# Binding a glycine-rich loop on an actinomycete metalloprotease

How do you grip a loop that has so few side chains to hold? Our site, on a metalloprotease from Actinomycetes, is made largely of glycines and leucines, with charged residues nearby. A binder faces exposed backbone, greasy patches and charges all in one small space.

The target sequence is: MNITVTRSGGLGGLIRRASVDTGGRGDAAAWQELVRRARLDAAPAYRPAPDRYVYDIEVDGRSYRVGEADLGGPMAELVDRVLAEGGRS

Our starting minibinder, 94 residues long, is: SKKDYIDYLLEEADEEEKDGGVSAKDIIDLLIIIIRFLLQYIKETNISPEKKEELKKIGRKLLEELKELEENDEPTPEHAKRFIKKARKIMKKI

Co-folded model of the target and the binder:
Amino acid sequence: MNITVTRSGGLGGLIRRASVDTGGRGDAAAWQELVRRARLDAAPAYRPAPDRYVYDIEVDGRSYRVGEADLGGPMAELVDRVLAEGGRS
Amino acid sequence: SKKDYIDYLLEEADEEEKDGGVSAKDIIDLLIIIIRFLLQYIKETNISPEKKEELKKIGRKLLEELKELEENDEPTPEHAKRFIKKARKIMKKI
């Protein structure tokens, strides 16, 4: 499973991108459970807001866009872990 | 006054950014210092509590983004331009 998070926007227009490939990892099941709990398909429709972060989340070719204000719970945990532990670009 | 000092530092940061004699990283480091002074000045100024809280939230987010940029990325002149502009907007509202 490939997970890519791109965080963009904010006050300075910063862009940060990271990716995790869970294939063959010992923690693959934990990542799959976190993605399931994140319920990306149930996220509110994205509405632009000035100077707020926007998160583009891609999981195995499926793309989701979430505003900073709607990021919470397991979805925030997923984003935080990908940005902290993923390979940066 | 503190306002004049902060305005002076922002003008110097802006001139250094335009002249290109100081790296974008050094400008970001200077901005971190300026925003800390700005946050303290907002606490001391005589504006409504609602306006004060609004400006403090923006200033804290600006500081957070500057620190993240300084620690995790290579600052660019465009980053410096954007942060200087946002800091000046806060000063205009005080």

The binder's third and fourth helices meet the target loop from G10 to L14. Every change is made in the binder, and each mutant is compared with the template, our best design so far. All the structures and shifts in binding here come from computation, with no measurements behind them.

## 1. L69G and H79N

We begin with L69 in helix 3 and H79 in helix 4, which both rest against target L14. With L69G and H79N, predicted affinity is much higher, and this mutant becomes the template.

G69 hardly reaches L14, while N79 keeps that contact and hydrogen-bonds to the backbone of target G12 and G13. A small amide plausibly suits exposed backbone, though we cannot divide the credit between the changes.

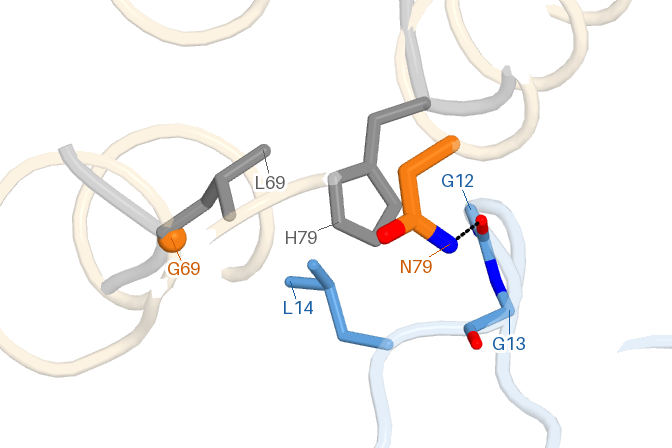
H79N and L69G beside target G12, G13 and L14, with old side chains gray, new ones orange and target residues blue. In every panel, a dashed line is a polar contact in that particular model; the text counts only contacts that most of the models share.

## 2. N72L

N72, at the end of helix 3, touches target R16 and R88, hydrogen-bonding to R88 through both backbone and side chain. N72L is predicted to be harmless, and the template stays.

Leucine gives up those contacts for target L14, so nonpolar packing may offset the lost bonds.

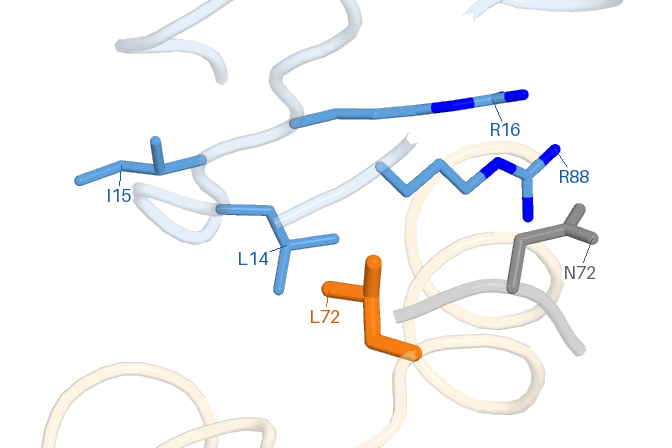
N72L near target L14, I15, R16 and R88.

## 3. N72Q and P75Y

Now N72Q alters that same neighbor of target R16 and R88, while P75Y replaces a loop proline that grazes target L14. The pair is expected to hurt, so we drop it.

Q72 keeps only R16, and Y75 still just grazes L14. Losing proline's rigidity could be costly, but neither change is isolated.

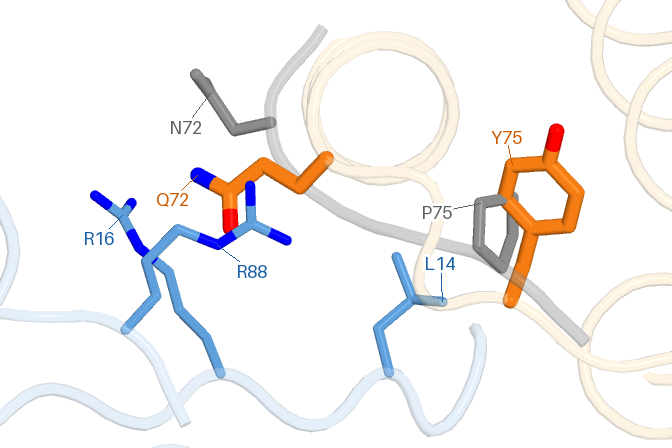
N72Q and P75Y with target L14, R16 and R88.

## 4. N72S

N72S shortens the side chain that meets target R16 and R88. Predicted affinity is about the same, and we keep the template.

Serine makes no lasting contact with the target, which suggests that the asparagine's bonds contribute little.

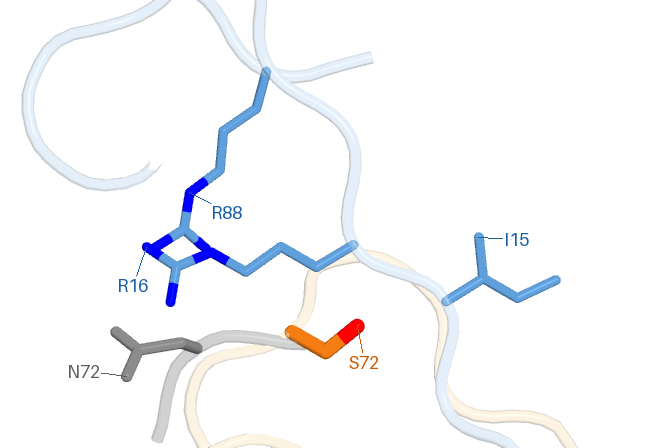
N72S alongside target I15, R16 and R88.

## 5. I58V, K61T, E65T and P75E

In helix 3, K61 touches target L11 and pairs with target E68. E65 lies against target G10, L11 and Y53, hydrogen-bonding to the L11 and G12 backbone. I58 and P75 only brush target L11 and L14, respectively. Together, I58V, K61T, E65T and P75E are predicted to be very harmful.

We discard this mutant, which cannot be placed reliably on the target. The short, uncharged threonines probably cannot replace the polar contacts.

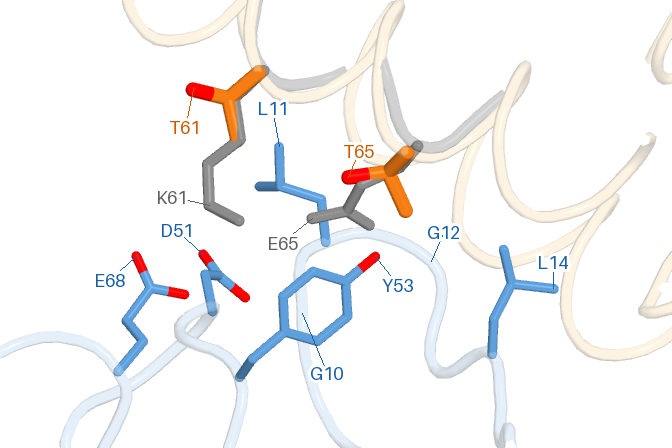
E65T and K61T, overlaid on the template's pose, near target L11, G12, Y53 and E68.

## 6. K61N, N72R, N79L and R82N

K61N and N72R replace the partners of target E68 and R88. N79L and R82N replace helix 4 residues that bond to the target backbone, N79 at G12 and G13, and R82 at G10. Predicted affinity is far lower, and the template stands.

The binding geometry is uncertain. Leucine cannot make the side-chain bonds of N79, but that is only one possible cause.

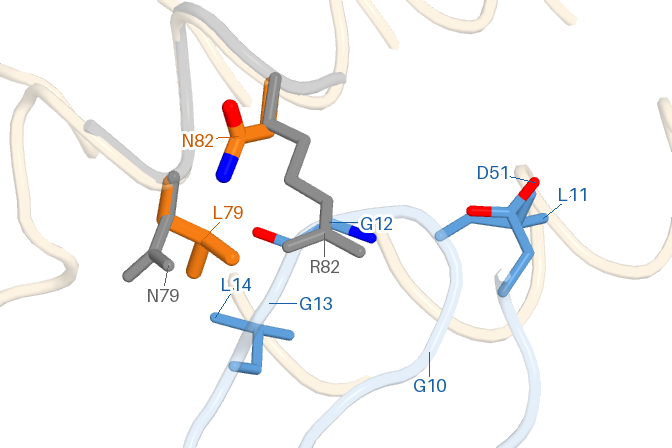
R82N and N79L, overlaid on the template's pose, beside target G10, G12 and G13.

## 7. L62Y and F83V

L62 in helix 3 contacts target L11, and F83 in helix 4 covers target G12 and L14. We try L62Y with F83V. The combination is expected to hurt badly, and is rejected.

No dependable complex emerges. Tyrosine may crowd L11, or valine may leave a gap where the ring lay.

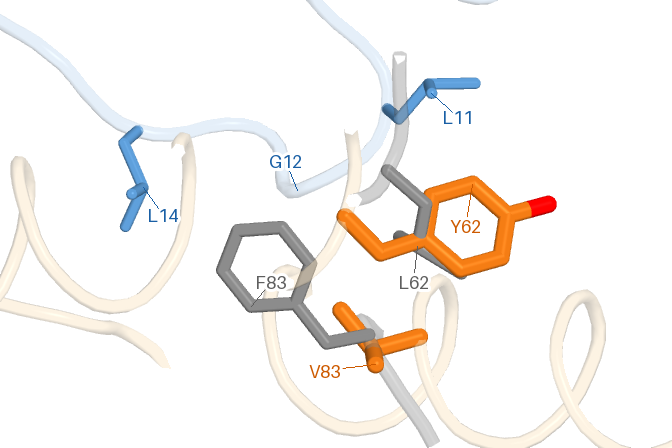
F83V and L62Y with target L11, G12 and L14.

## 8. K61R

K61R keeps the positive charge on the residue that touches target L11 and pairs with target E68. It is predicted to be helpful, giving us a new template.

Arginine retains both contacts, although it approaches the like-charged target R52, and binder N72 loses a hydrogen bond to target R88. Its broad guanidinium group may pair better with the glutamate, but the contacts alone do not explain the gain.

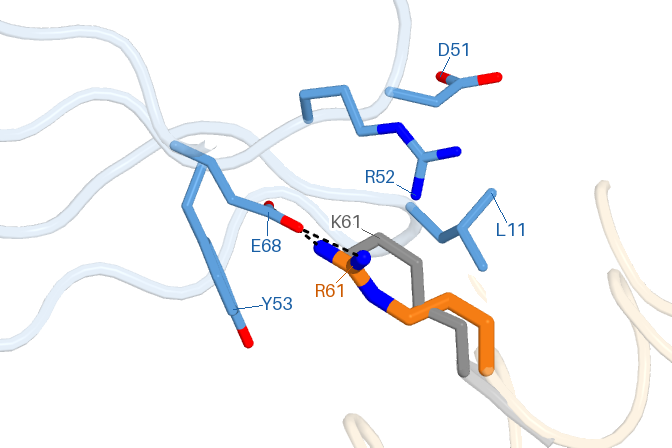
K61R among target L11, D51, R52, Y53 and E68.

## 9. R82M

R82 lies over target G12 and G13 and bonds to the G10 backbone. With R82M, predicted affinity is essentially unchanged, so we do not adopt it.

Methionine covers the same glycines without that bond. Binder F83 gains contact with target L11 and binder K86 bonds to its backbone, while binder D73 loses its salt bridge to target R7. These shifts may cancel.

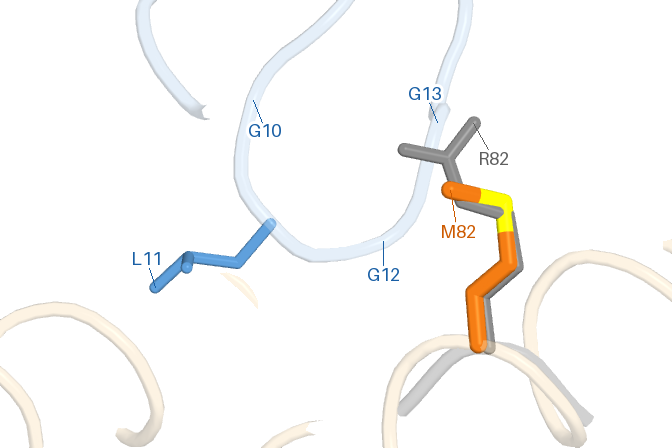
R82M over target G10 through G13.

## 10. E65Q

E65Q removes the charge from the glutamate that bonds to the backbone of target L11 and G12. Predicted affinity is lower, and E65 stays.

Glutamine preserves the packing but swaps the G12 bond for one to target D51's backbone, and binder K86 loses its salt bridge to D51. A carboxylate, with both oxygens accepting hydrogen bonds, probably fits the loop's NH groups better.

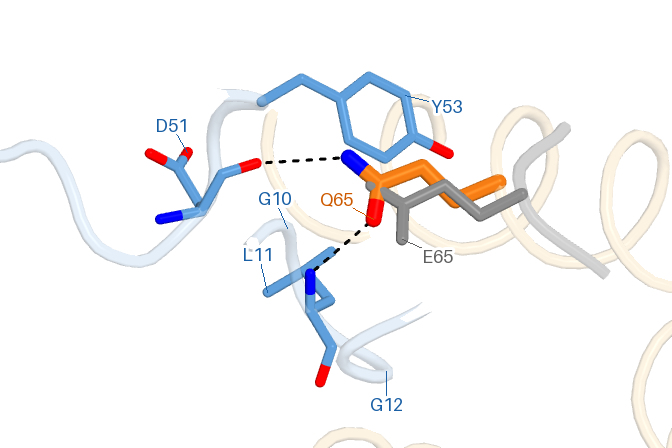
E65Q with target G10, L11, G12, D51 and Y53.

## 11. N72L

We revisit N72L in the R61 template, where N72 holds target R88 only through a backbone hydrogen bond. Again it is predicted to be neutral, and the template remains.

Leucine meets target L14 while binder D73 lets go of target R7, perhaps an even trade.

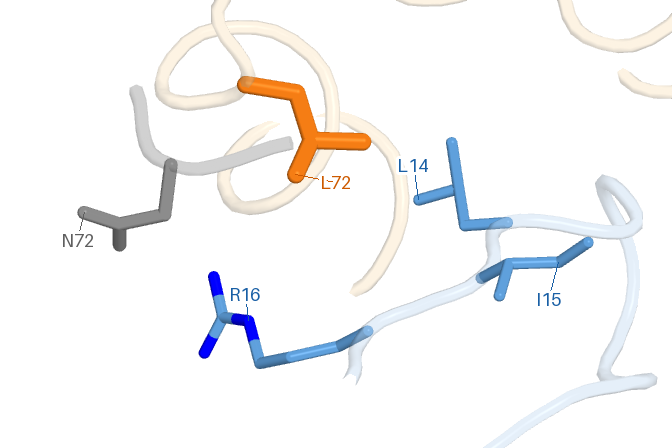
N72L near target L14, I15 and R16, with the template overlaid on the new pose.

## 12. L62N, E68Q, N72V and R82I

The binder has its own E68, in helix 3, which pairs with target R7 and R16. E68Q comes with L62N, N72V and R82I, at residues touching target L11, R88 and the loop glycines, respectively. This set is expected to hurt greatly, and we leave it behind.

Q68 trades its salt bridges for a hydrogen bond to target Y53. N62 sets a polar group against target L11, V72 meets target L14 and I15, and I82 touches only target G12. Binder E65 also loses its G12 bond, so several losses may add up.

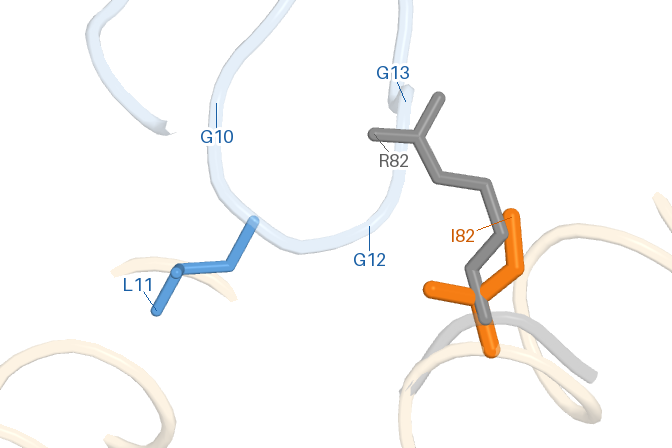
R82I beside target G10 through G13.

## 13. L62F, D73W, P75V and K86V

D73, in the binder's loop, pairs with target R7 and touches L14 and R16. K86, in helix 4, pairs with target D51. Both K86 and L62 contact target L11, and P75 skims target L14. With L62F, D73W, P75V and K86V, predicted affinity is much lower, so nothing carries forward.

F62 and V86 still touch L11, W73 keeps only L14, and V75 loses contact. Nonpolar packing apparently fails to repay the lost salt bridges.

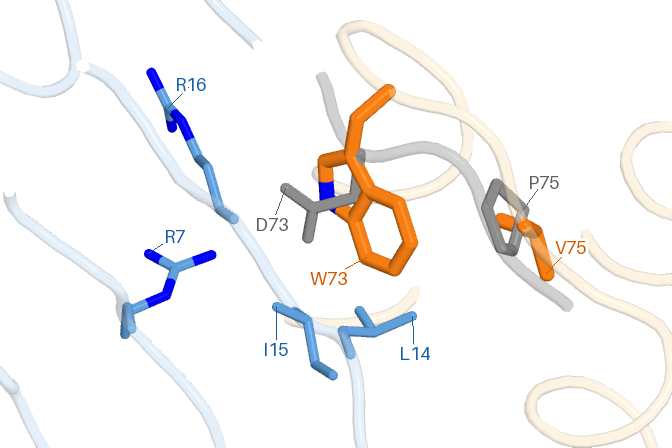
D73W and P75V near target R7, L14, I15 and R16.

## 14. L62S and N79Y

L62S shrinks a neighbor of target L11, and N79Y puts a ring where the amide bonds to target G12 and G13. The pair is predicted to be severely harmful, and the template holds.

We get no trustworthy placement. Either lost packing or crowding of the glycines could be responsible.

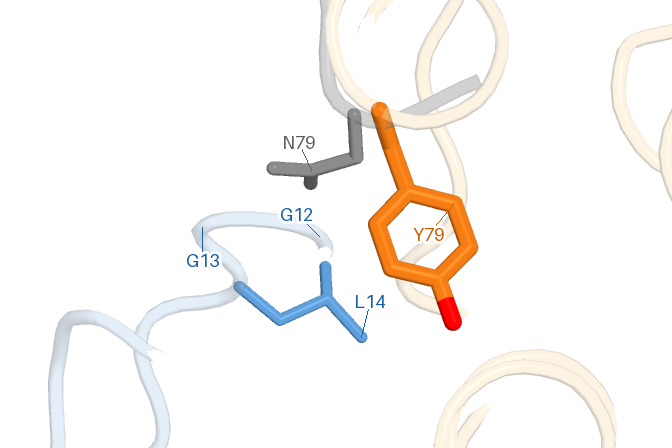
N79Y against target G12, G13 and L14.

## 15. I58M, N79G, F83R and K86N

I58 brushes target L11, N79 and F83 meet the target's glycines and L14, and K86 pairs with target D51. Making I58M, N79G, F83R and K86N is expected to hurt, and we pass on it.

M58 and N86 touch L11, and R83 and N86 bond to the target loop's backbone. But N79's bonds, the salt bridge and both helix 4 contacts with L14 disappear, which seems to outweigh the additions.

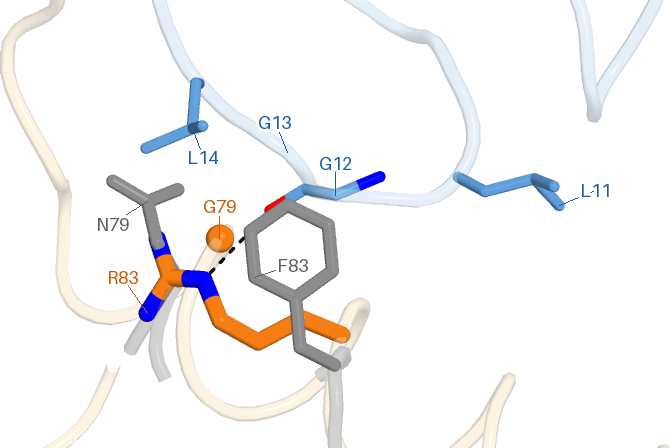
F83R and N79G along target L11 through L14.

## 16. E65I, D73N, P75Y and N79H

E65I and N79H replace residues that bond to the target loop's backbone. D73N neutralizes the partner of target R7, and P75Y sits near target L14. Predicted affinity is far lower, and we keep the template.

The arrangement of the complex is unresolved. Isoleucine cannot accept E65's hydrogen bonds, making it one plausible cause.

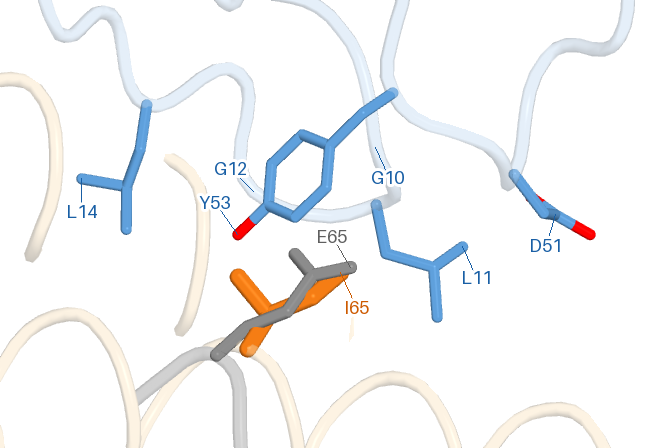
E65I near target G10, L11, G12 and Y53.

## 17. N72L, E74I, P75T and R82M

N72L and R82M replace residues bonded to target R88 and G10. In the binder's loop, E74I replaces a residue with no stable contact, and P75T one that skims target L14. The combination is expected to help, and it becomes the template.

I74 now lies against target L14 and R16. L72 touches R16 and keeps the backbone bond to R88, T75 still skims L14, and M82 covers target G12 and G13. Binder K86 gains a bond to target L11's backbone, while D73 releases target R7. Since N72L and R82M each look neutral alone, I74's packing is an attractive explanation, though no mutant isolates it.

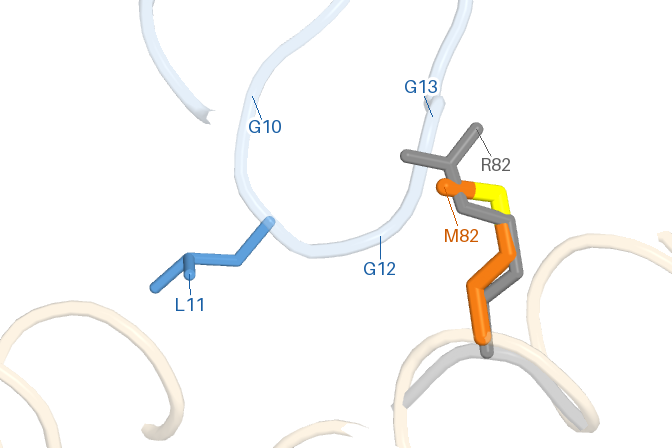
R82M beside target G10, L11, G12 and G13.

## 18. E65V, E68Q, L72Q and K86R

Binder E65 holds the target loop's backbone, binder E68 pairs with target R7 and R16, L72 meets target R16 and R88, and K86 engages target L11 and D51. E65V, E68Q, L72Q and K86R together are predicted to be very harmful, and are discarded.

The mutant has no well-defined position on the target. Removing both carboxylates is a likely reason.

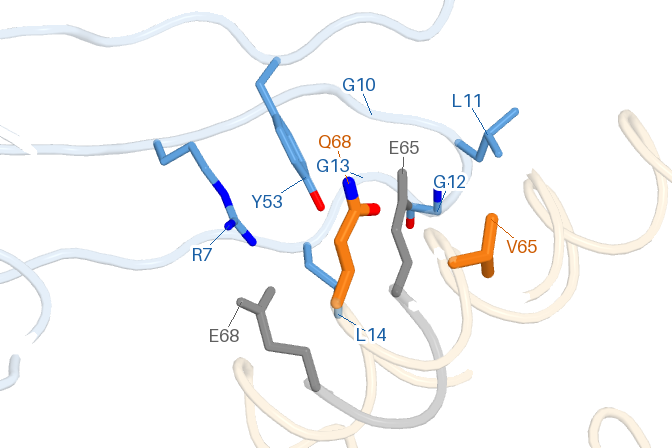
E65V and E68Q, overlaid on the template's pose, near target R7, L11, G12 and Y53.

## 19. R61Q and E68D

R61 touches target L11 and Y53 and pairs with target E68, while binder E68 reaches target R7 and R16. With R61Q and E68D, predicted affinity is much lower, and the template stays.

The modelled placement is unreliable. Glutamine cannot form a salt bridge, and aspartate may fall short of the arginines.

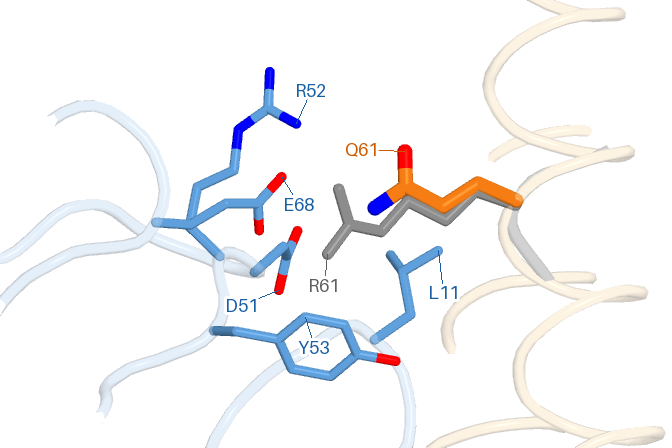
R61Q, overlaid on the template's pose, among target L11, R52, Y53 and E68.

## What this target wants

Our best design is mutant 17, carrying K61R, L69G, N72L, E74I, P75T, H79N and R82M. Its predicted affinity is far higher than at the start, and its interface is modelled with confidence.

Its sequence is: SKKDYIDYLLEEADEEEKDGGVSAKDIIDLLIIIIRFLLQYIKETNISPEKKEELKKIGRRLLEELKEGEELDITTPENAKMFIKKARKIMKKI

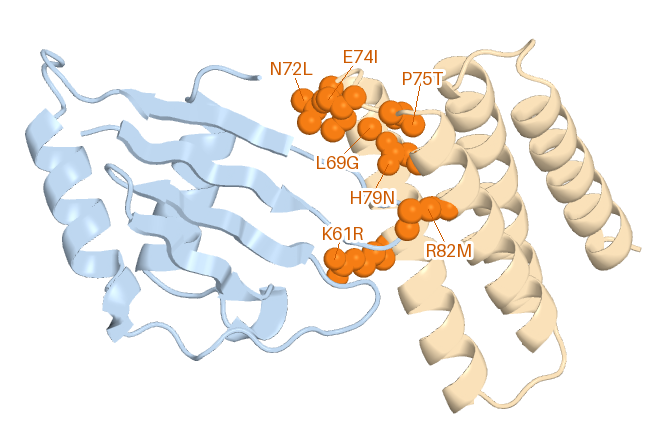
The final complex, with the target pale blue, the binder pale orange and the changed side chains as orange spheres.

The predictions favor holding the target loop by its backbone, with glutamate at binder position 65 and asparagine at 79, the latter introduced alongside glycine at 69. Around these, binder I58, L62, I74 and F83 supply nonpolar contacts to target L11 and L14. At the edges, the predictions favor complementary charges: arginine at 61 for target E68, glutamate at 68 for target R7 and R16, and lysine at 86 for target D51. Position 72 tolerates asparagine, leucine or serine, and 82 accepts arginine or methionine.

The clearest thing to avoid is neutralizing E65, where even glutamine lowers predicted affinity. The predictions also disfavor removing the charges at 61, 68 and 86, or replacing L62, N79 and F83, although that evidence comes entirely from mutants with several changes.